# Reshaping a nanobody against Escherichia coli lysozyme

The surface this nanobody covers on Escherichia coli lysozyme is built from several helices and an adjoining loop, with aromatic, polar and charged side chains lying close together. All structures and binding outcomes here are predictions, with no experimental affinity measurements behind them.

Target sequence: ATKYKVHTDIAGVSTVCEGITGPDVIKGKTYTRSECDALLAKHIQVAKRVVDSKIKVAVPDTFRASMYSFTFNVGGGAYSGSTMLKLTNQGRLREACEQLYRWTYYR

Starting nanobody: QVQLQESGGGLVQPGGSLRLSCAASGFTPSILLRRWYRQAPGEEREFVAFIKTLGGRSNYADSVKGRFTISRDNGKNTLYLQMNSLKPEDTAVYFCVAILVTARTSWGQGTQVTVSS

Structure prediction before any mutation:
């Protein structure tokens, strides 16, 4: 069975499995595939809950999936305070996508 | 549904280099991160590298760190693995894997890399 050790990334952040960071990551612990799947599912659900709780308008599935991916990568706090979310809730979806595009390309 | 297709495998001498590609198609906005795994004959699948879809963060197994580089094409759904300083122990079928917003995984069919004199 595949075993997953905690690694320190180039920024010094403890990372395990498919890039899981934060307080769930225990230095020195070796994780099983089942534990990694549980952590991944937990972190995906957190991102989805934040996005779903903050969007107040109907949006296409592709747009919503992009917000999940963004939030999974940057965190719920950053999404909740973003211009992207503000524009989304004003129905200005194209402008919200432009915010995501700028984040992706100008970083 | 996301479909993945690997390419770029082959036979190479020790010390040589190969660049693997993984093209993604289907509902690609659902992809959270992508990774490479490999499996040598008679061995379990082994993590090689991952990269997140946004932010470009990546990480590597200790056995390949400094020799392999994972990357992706901006604006395209293609993942790459640049493999330098190849050793016989790198011989394996290499798999591209995508992790989706559903927490499910999508696997490619694999591409054979053989490092032999």
């Amino acid at each position: 069975a595949t075993k997953y050790k905690v690694h320190t990334d180039i920024a010094g952040v403890s990372t395990v499995c498919e890039g899981i960071t934060g307080p769930d990551v225990i230095k020195g612990k070796t994780y099983t595939r089942s534990e990694c799947d549980a952590l991944l599912a937990k972190h995906i659900q957190v991102a989805k809950r934040v996005v779903d709780s903050k969007i107040k308008v109907a949006v296409p599935d592709t747009f919503r999936a992009s917000m999940y991916s963004f939030t999974f990568n940057v965190g719920g706090g950053a999404y909740s305070g973003s211009t992207m979310l503000k524009l989304t809730n004003q129905g200005r979806l194209r402008e919200a996508c432009e915010q995501l595009y700028r984040w992706t390309y100008y970083r | 549904q996301v479909q993945l297709q690997e390419s770029g495998g082959g036979l190479v001498q020790p010390g040589g280099s190969l660049r693997l590609s993984c093209a993604a198609s289907g509902f690609t906005p659902s992809i959270l991160l992508r990774r490479w795994y490999r499996q040598a004959p008679g061995e379990e699948r082994e993590f090689v590298a991952f990269i997140k879809t946004l932010g470009g963060r990546s990480n590597y197994a200790d056995s390949v760190k400094g020799r392999f580089t994972i990357s992706r094409d901006n604006g395209k759904n293609t993942l790459y693995l640049q493999m330098n300083s190849l050793k016989p122990e790198d011989t394996a079928v290499y798999f591209c894997v995508a992790i989706l917003v559903t927490a499910r995984t999508s696997w490619g069919q694999g591409t054979q890399v053989t490092v032999s004199s």

Numbering runs sequentially along each chain rather than by an antibody scheme. Target residues are labelled as such, and all others belong to the nanobody. Each variant is made from and compared with the template, the best design so far.

## L to F at position 54, S to T at position 58

Problem: How do these CDR2 swaps affect predicted binding?

Solution: The variant ranks about the same, so the template stays. Like leucine, F54 packs against target F70, N73 and W103, but it trades target T104 for S69 and L100. The site seems to accommodate a ring. Position 58 makes no lasting contact either way.

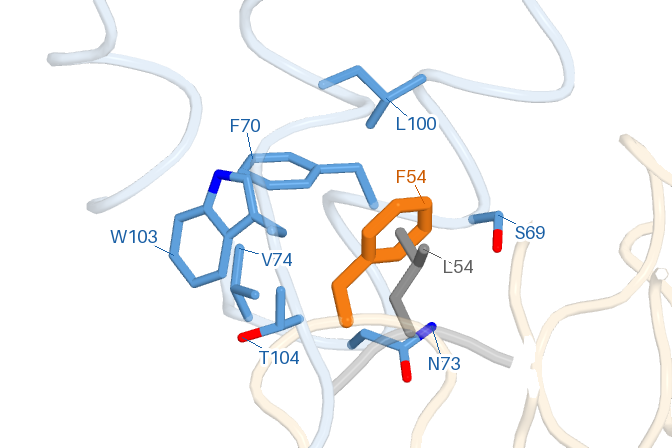
L to F at position 54 near target F70, N73 and W103, with old side chains gray, new ones orange and target residues blue. Throughout, dashed lines are the polar contacts of just the one model drawn; the discussion ignores those that don't recur across predictions.

## L to K at position 33, K to L at position 52

Problem: What happens when CDR1 and CDR2 exchange these residue types?

Solution: Predicted affinity decreases, and no reliable binding arrangement emerges. In the template, L33 lies against target E18 and F72, and K52 against target F72 and N73. Burying a charge at 33 or removing one at 52 could be responsible.

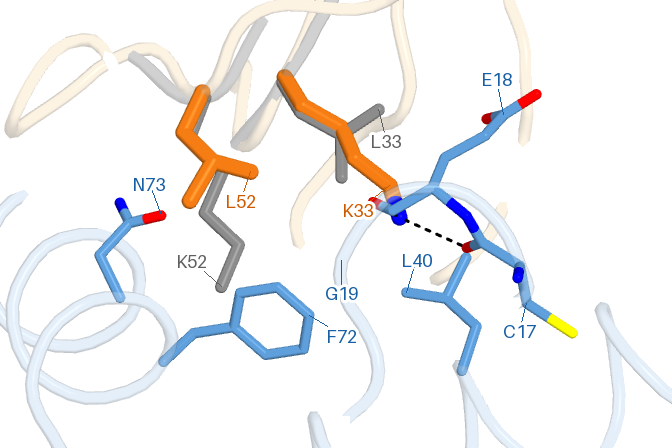
L to K at position 33 and K to L at position 52, near target E18, F72 and N73.

## P to K at position 29, L to F at position 32, L to I at position 54

Problem: How does this combination across CDR1 and CDR2 rank?

Solution: It ranks far worse, and its placement is uncertain. P29 only grazes the target, whereas L32 nestles against target I44, S69 and F72, where a ring may be too bulky. The other swaps could also contribute.

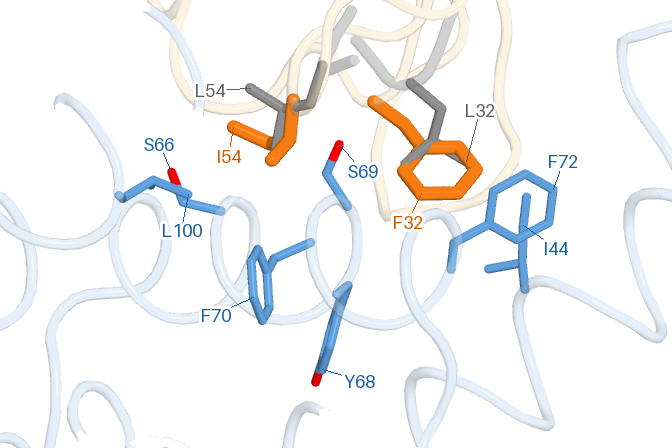
L to F at position 32 and L to I at position 54, near target I44, S69, F70 and F72.

## L to K at position 32, F to T at position 50

Problem: What follows from polar side chains at these CDR1 and CDR2 sites?

Solution: The variant is a far poorer predicted binder, with no dependable pose. Lysine would bring charge to leucine's largely nonpolar niche by target I44 and F72, while threonine offers less surface than F50 lays against target E18.

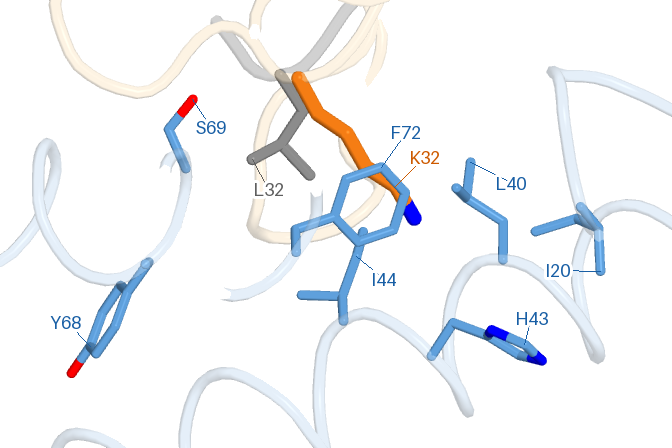
L to K at position 32, overlaid on the template's pose near target I44, S69 and F72.

## L to F at position 32, R to K at position 35, T to H at position 53

Problem: How do these CDR1 and CDR2 swaps compare with the template?

Solution: They rank worse, and the binding geometry is unresolved. F32 may again crowd its niche. Lysine keeps the charge of R35 but may not reproduce its salt bridge to target E18. T53 only brushes target S69, so histidine's role is unclear.

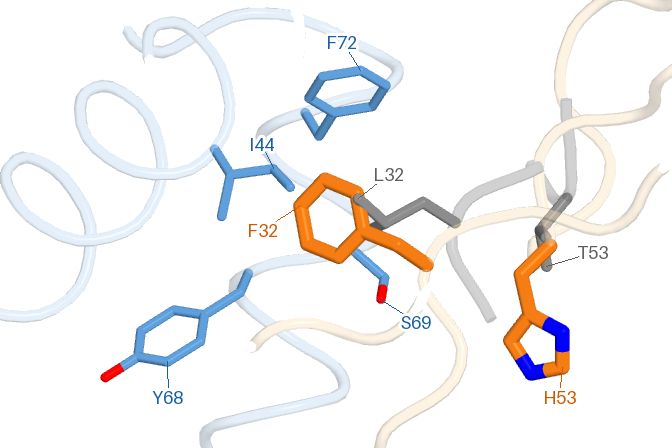
L to F at position 32 and T to H at position 53, near target I44, S69 and F72.

## P to A at position 29, K to R at position 52

Problem: What do a smaller CDR1 residue and a different CDR2 base do?

Solution: Predicted affinity increases greatly, and this variant becomes the template. Where lysine only packed, R52 hydrogen-bonds to the backbone of target E18 and G19 while still touching target F72. R57 also bonds to the backbone of target G19. A29, like proline, makes only light contact. Arginine's broad hydrogen-bonding head plausibly explains the gain, though neither swap is tested alone.

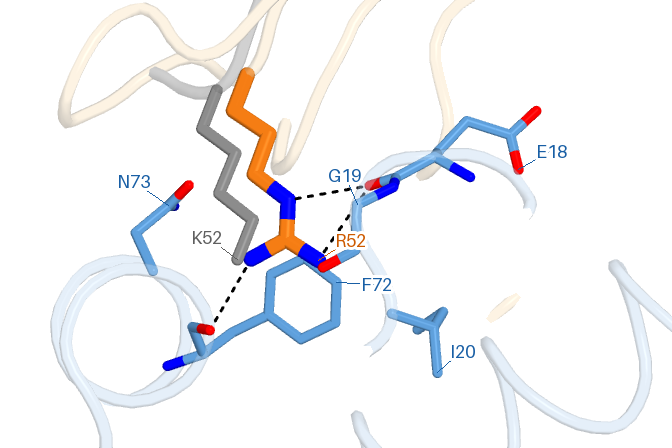
K to R at position 52, near target E18, G19, F72 and N73.

## L to I at position 54, N to S at position 59

Problem: How do these conservative CDR2 swaps fare?

Solution: The variant ranks worse. I54 loses leucine's contact with target W103, and the shorter S59 loses asparagine's hydrogen bond to target H7. Either loss could matter.

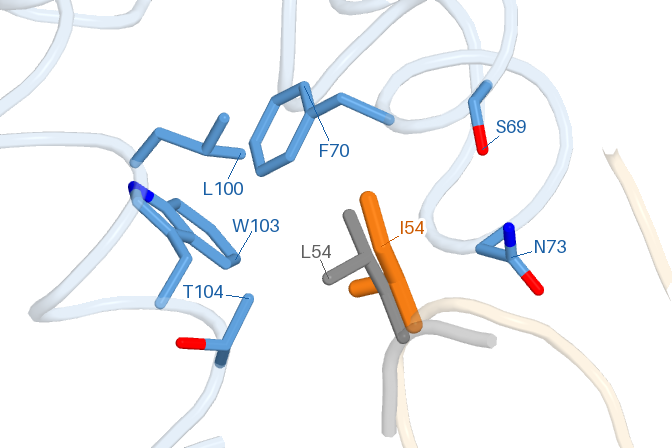
L to I at position 54, near target F70, N73 and W103.

## F to H at position 50, G to D at position 55, V to I at position 101

Problem: What comes of changing CDR2 and CDR3 this way?

Solution: Predicted affinity decreases sharply. H50 still meets target E18, D55 stays peripheral, and I101 adds packing on target A65 and a backbone hydrogen bond to target K48. However, R52 leaves target F72 while bonding to target N73, and R57 releases target G19. A disturbed CDR2 may outweigh the additions.

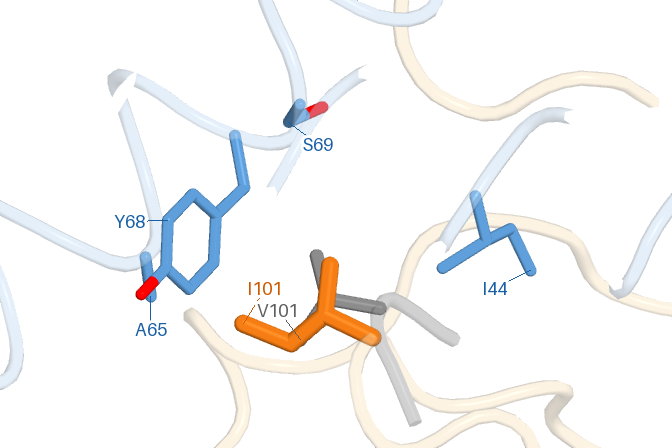
V to I at position 101, near target A65 and Y68.

## L to V at position 32, L to H at position 54, I to V at position 99

Problem: How does replacing an aliphatic residue in each CDR play out?

Solution: This is a better predicted binder and becomes the template. V32 gives up target I44 but keeps target S69 and F72 and gains a backbone hydrogen bond to target N73. I31 gains one to target S69, suggesting that CDR1 settles closer. H54 preserves leucine's packing, reaches target L100 and hydrogen-bonds to target T104. Position 99 remains marginal, and no single swap can claim the credit.

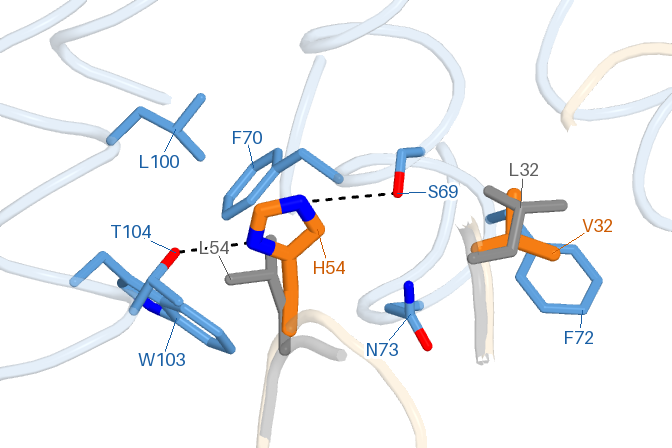
L to V at position 32 and L to H at position 54, near target S69, F72, N73 and T104.

## R to S at position 35, R to S at position 52, V to K at position 101

Problem: What happens when two arginines go and CDR3 gains a lysine?

Solution: The variant ranks far worse and cannot be placed reliably. Serine is probably too short for R52's bonds to the target backbone and cannot form R35's salt bridges to target E18 and D37. K101 would also put charge where valine rests on target Y68.

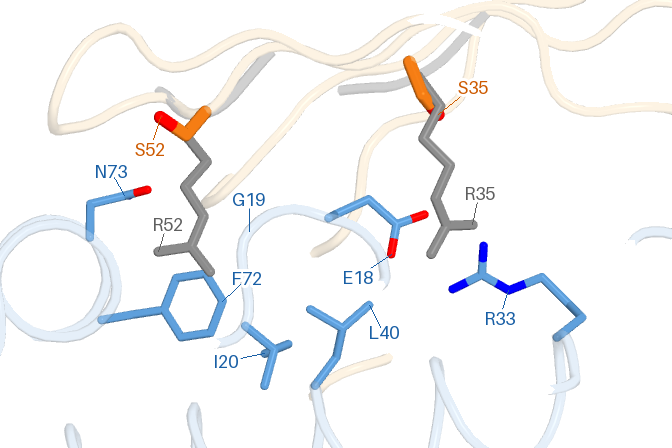
R to S at positions 35 and 52, overlaid on the template's pose near target E18, G19 and F72.

## G to P at position 55, T to I at position 102

Problem: How do these CDR2 and CDR3 swaps rank?

Solution: Far worse. Both positions lose their faint contacts, 55 with target W103 and R107, and 102 with target K48. Elsewhere, L33 parts from target F72, F47 from target Y4 and R52 from target N73. Proline's constrained backbone may distort CDR2.

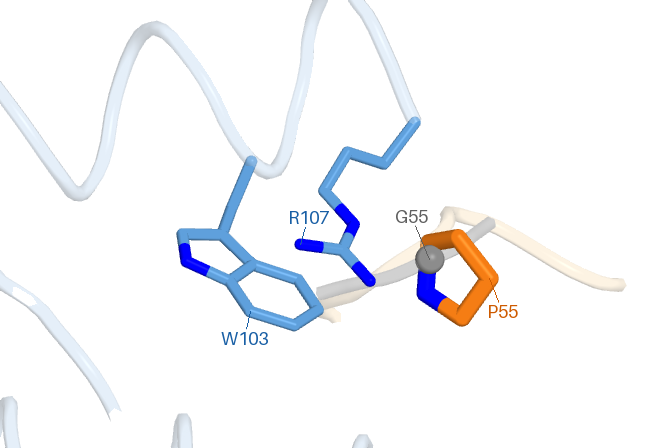
G to P at position 55, near target W103 and R107.

## F to Q at position 27, F to L at position 50, V to K at position 101

Problem: What results from these swaps across the CDRs?

Solution: A far poorer predicted binder results, with no trustworthy pose. The swaps remove the ring covering target D61, T62 and A65 and the ring against target E18. K101 might also be repelled by target K48.

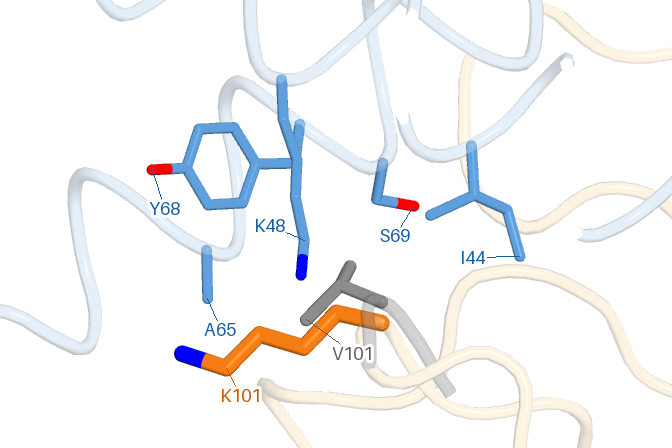
V to K at position 101, near target K48, Y68 and S69.

## L to N at position 33, R to G at position 35, F to L at position 50

Problem: How does this set in CDR1 and CDR2 affect predicted affinity?

Solution: It decreases steeply, and the pose becomes uncertain. All three original residues contact target E18, so the variant probably strips away both the salt bridge and the packing around it.

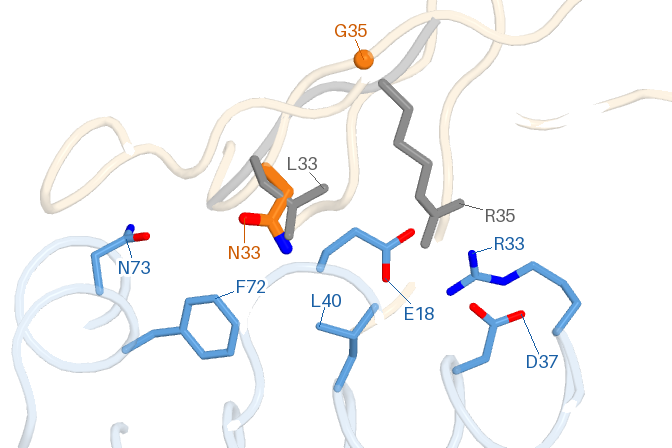
L to N at position 33 and R to G at position 35, overlaid on the template's pose near target E18, D37 and F72.

## A to F at position 29, L to R at position 33

Problem: What do larger CDR1 side chains do?

Solution: The variant ranks far worse. F29 reaches target L100, Y101, T104 and Y105, which alanine did not, and R33 adds hydrogen bonds to target N73 and the E18 backbone. But R52 loses its bonds to the backbone of target E18, G19 and F72, perhaps because the arginines compete.

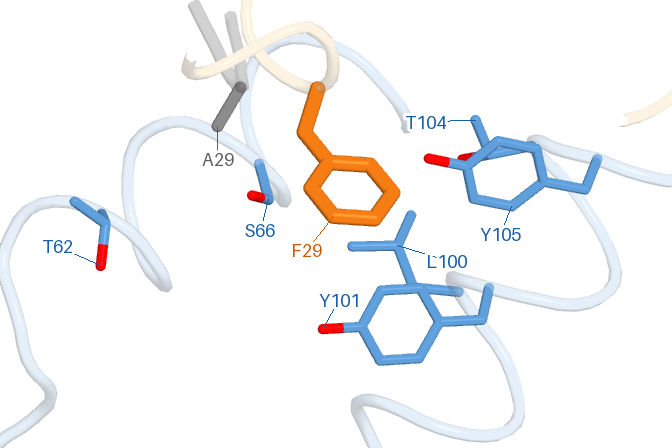
A to F at position 29, near target L100, Y101, T104 and Y105.

## R to D at position 52, L to F at position 100

Problem: How does a CDR2 charge reversal fare alongside a CDR3 ring?

Solution: Predicted affinity decreases greatly, and no convincing complex forms. Aspartate cannot donate arginine's hydrogen bonds and may be repelled by target E18. The nanobody's L100 only skims target I44, making position 52 the likelier cause.

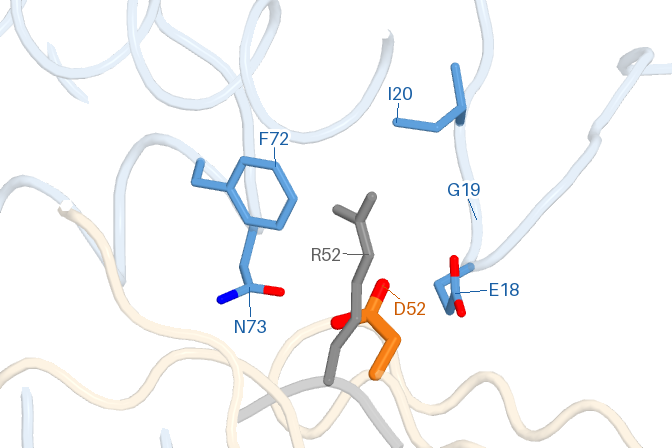
R to D at position 52, overlaid on the template's pose near target E18, G19 and F72.

## F to Y at position 27, T to A at position 102

Problem: What follows when CDR1 gains a hydroxyl and CDR3 loses one?

Solution: The variant is a poorer predicted binder. Y27 keeps its packing on target T62 and A65 and now hydrogen-bonds to the backbone of target D61, while position 102 stays barely within reach of target K48. These contacts do not explain the decline.

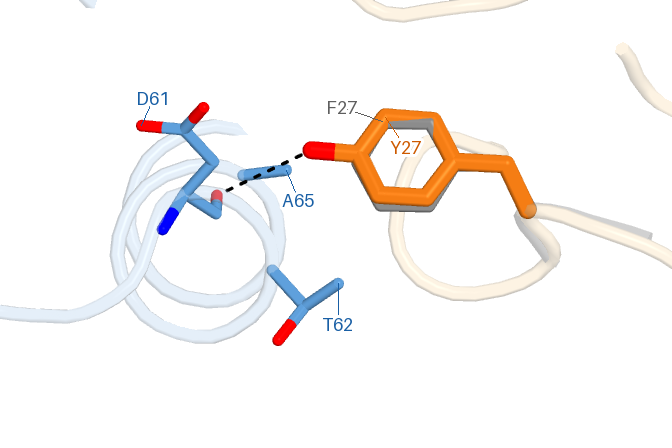
F to Y at position 27, near target D61, T62 and A65.

## T to V at position 53, H to F at position 54

Problem: How does a less polar CDR2 compare?

Solution: Predicted affinity is essentially unchanged, and the template stays. F54 retains most of histidine's packing but loses target W103 and the hydrogen bond to target T104, so that bond seems dispensable. Position 53 touches the target only lightly either way.

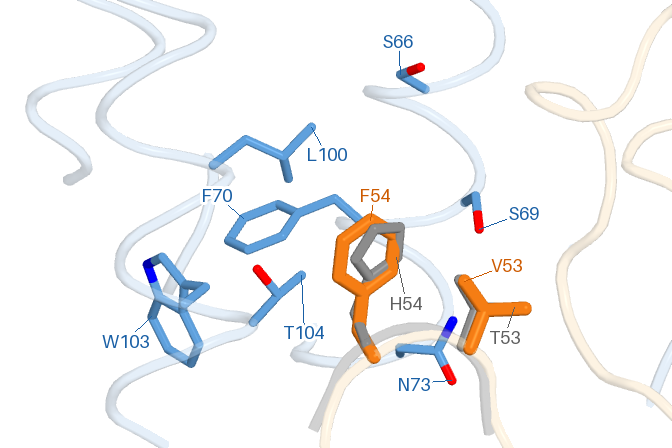
T to V at position 53 and H to F at position 54, near target S69, F70, N73 and T104.

## G to S at position 55, T to S at position 102

Problem: What do serines at these CDR2 and CDR3 sites do?

Solution: The variant ranks better and becomes the template. S55 grazes target N73 and W103, where glycine grazed target W103 and R107, and position 102 still just brushes target K48. R57 gains a hydrogen bond to target T15, so the benefit may be indirect.

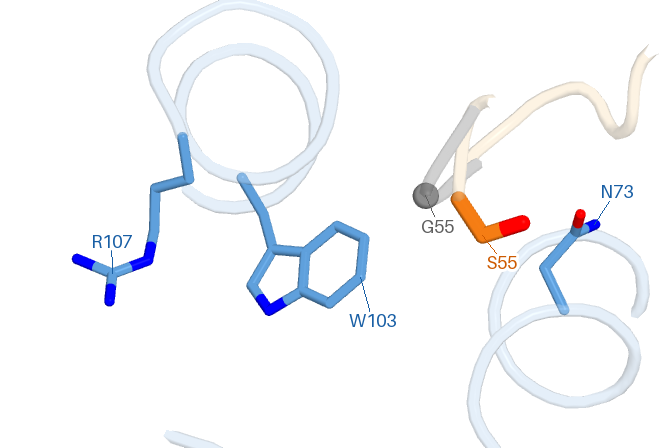
G to S at position 55, near target N73, W103 and R107.

## A to I at position 29, S to T at position 55

Problem: How does side-chain branching at these CDR1 and CDR2 sites affect the ranking?

Solution: The variant ranks far worse. I29 shifts from target T62 to target S66 and L100, and T55 presses more firmly on target N73 and W103. Meanwhile F27 loses target D61, L33 loses target F72 and R52 loses its packing on target N73. The added bulk may pry these contacts apart.

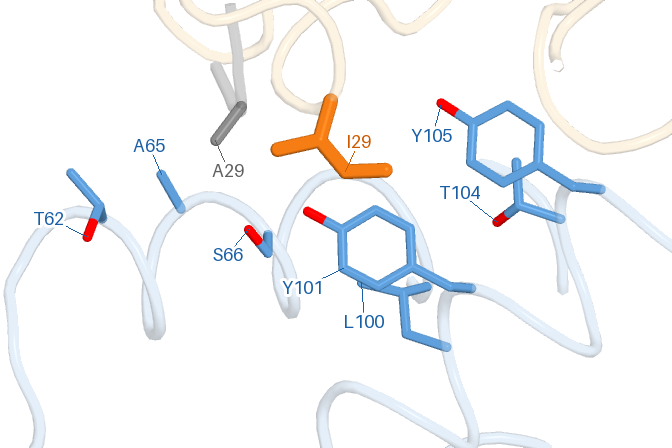
A to I at position 29, near target T62, S66 and L100.

## The resulting design

The best design is the template carrying A29, V32, R52, H54, S55, V99 and S102. It is a far better predicted binder than the start, and its interface is modelled with confidence.

Final sequence: QVQLQESGGGLVQPGGSLRLSCAASGFTASIVLRRWYRQAPGEEREFVAFIRTHSGRSNYADSVKGRFTISRDNGKNTLYLQMNSLKPEDTAVYFCVAVLVSARTSWGQGTQVTVSS

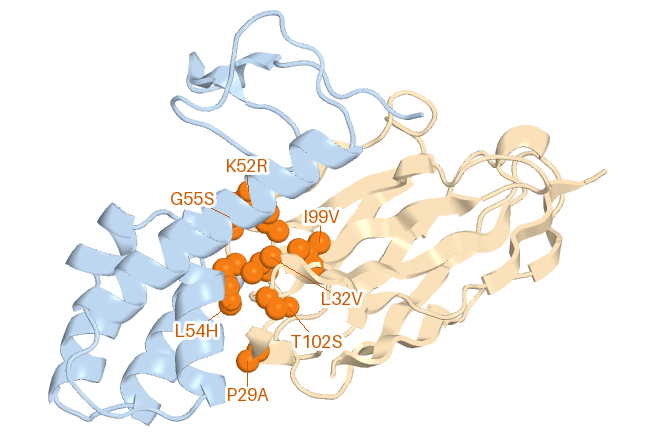
The final complex, with the target pale blue, the nanobody pale orange and side chains that differ from the start as orange spheres.

## What this target wants from a binder

Because every variant combines swaps, preferences at single positions are inferences. The predictions favor arginine at 52, bonding to the target backbone around E18 and F72, and arginine at 35, pairing with target E18 and D37. Nonpolar L33 and F50 pack alongside, and R57 extends the interface to target D9 and T15.

Along the target's helices, the predictions favor phenylalanine at 27, compact valines at 32 and 101, and histidine or phenylalanine at 54, beside target F70 and N73. Small residues suit positions 29 and 55.

They disfavor variants that add bulk at 29, 32 or 55, put positive charge at 32, 33 or 101, or remove either central arginine. New contacts appear to be a poor bargain when they disturb R52 or the packing on target F72.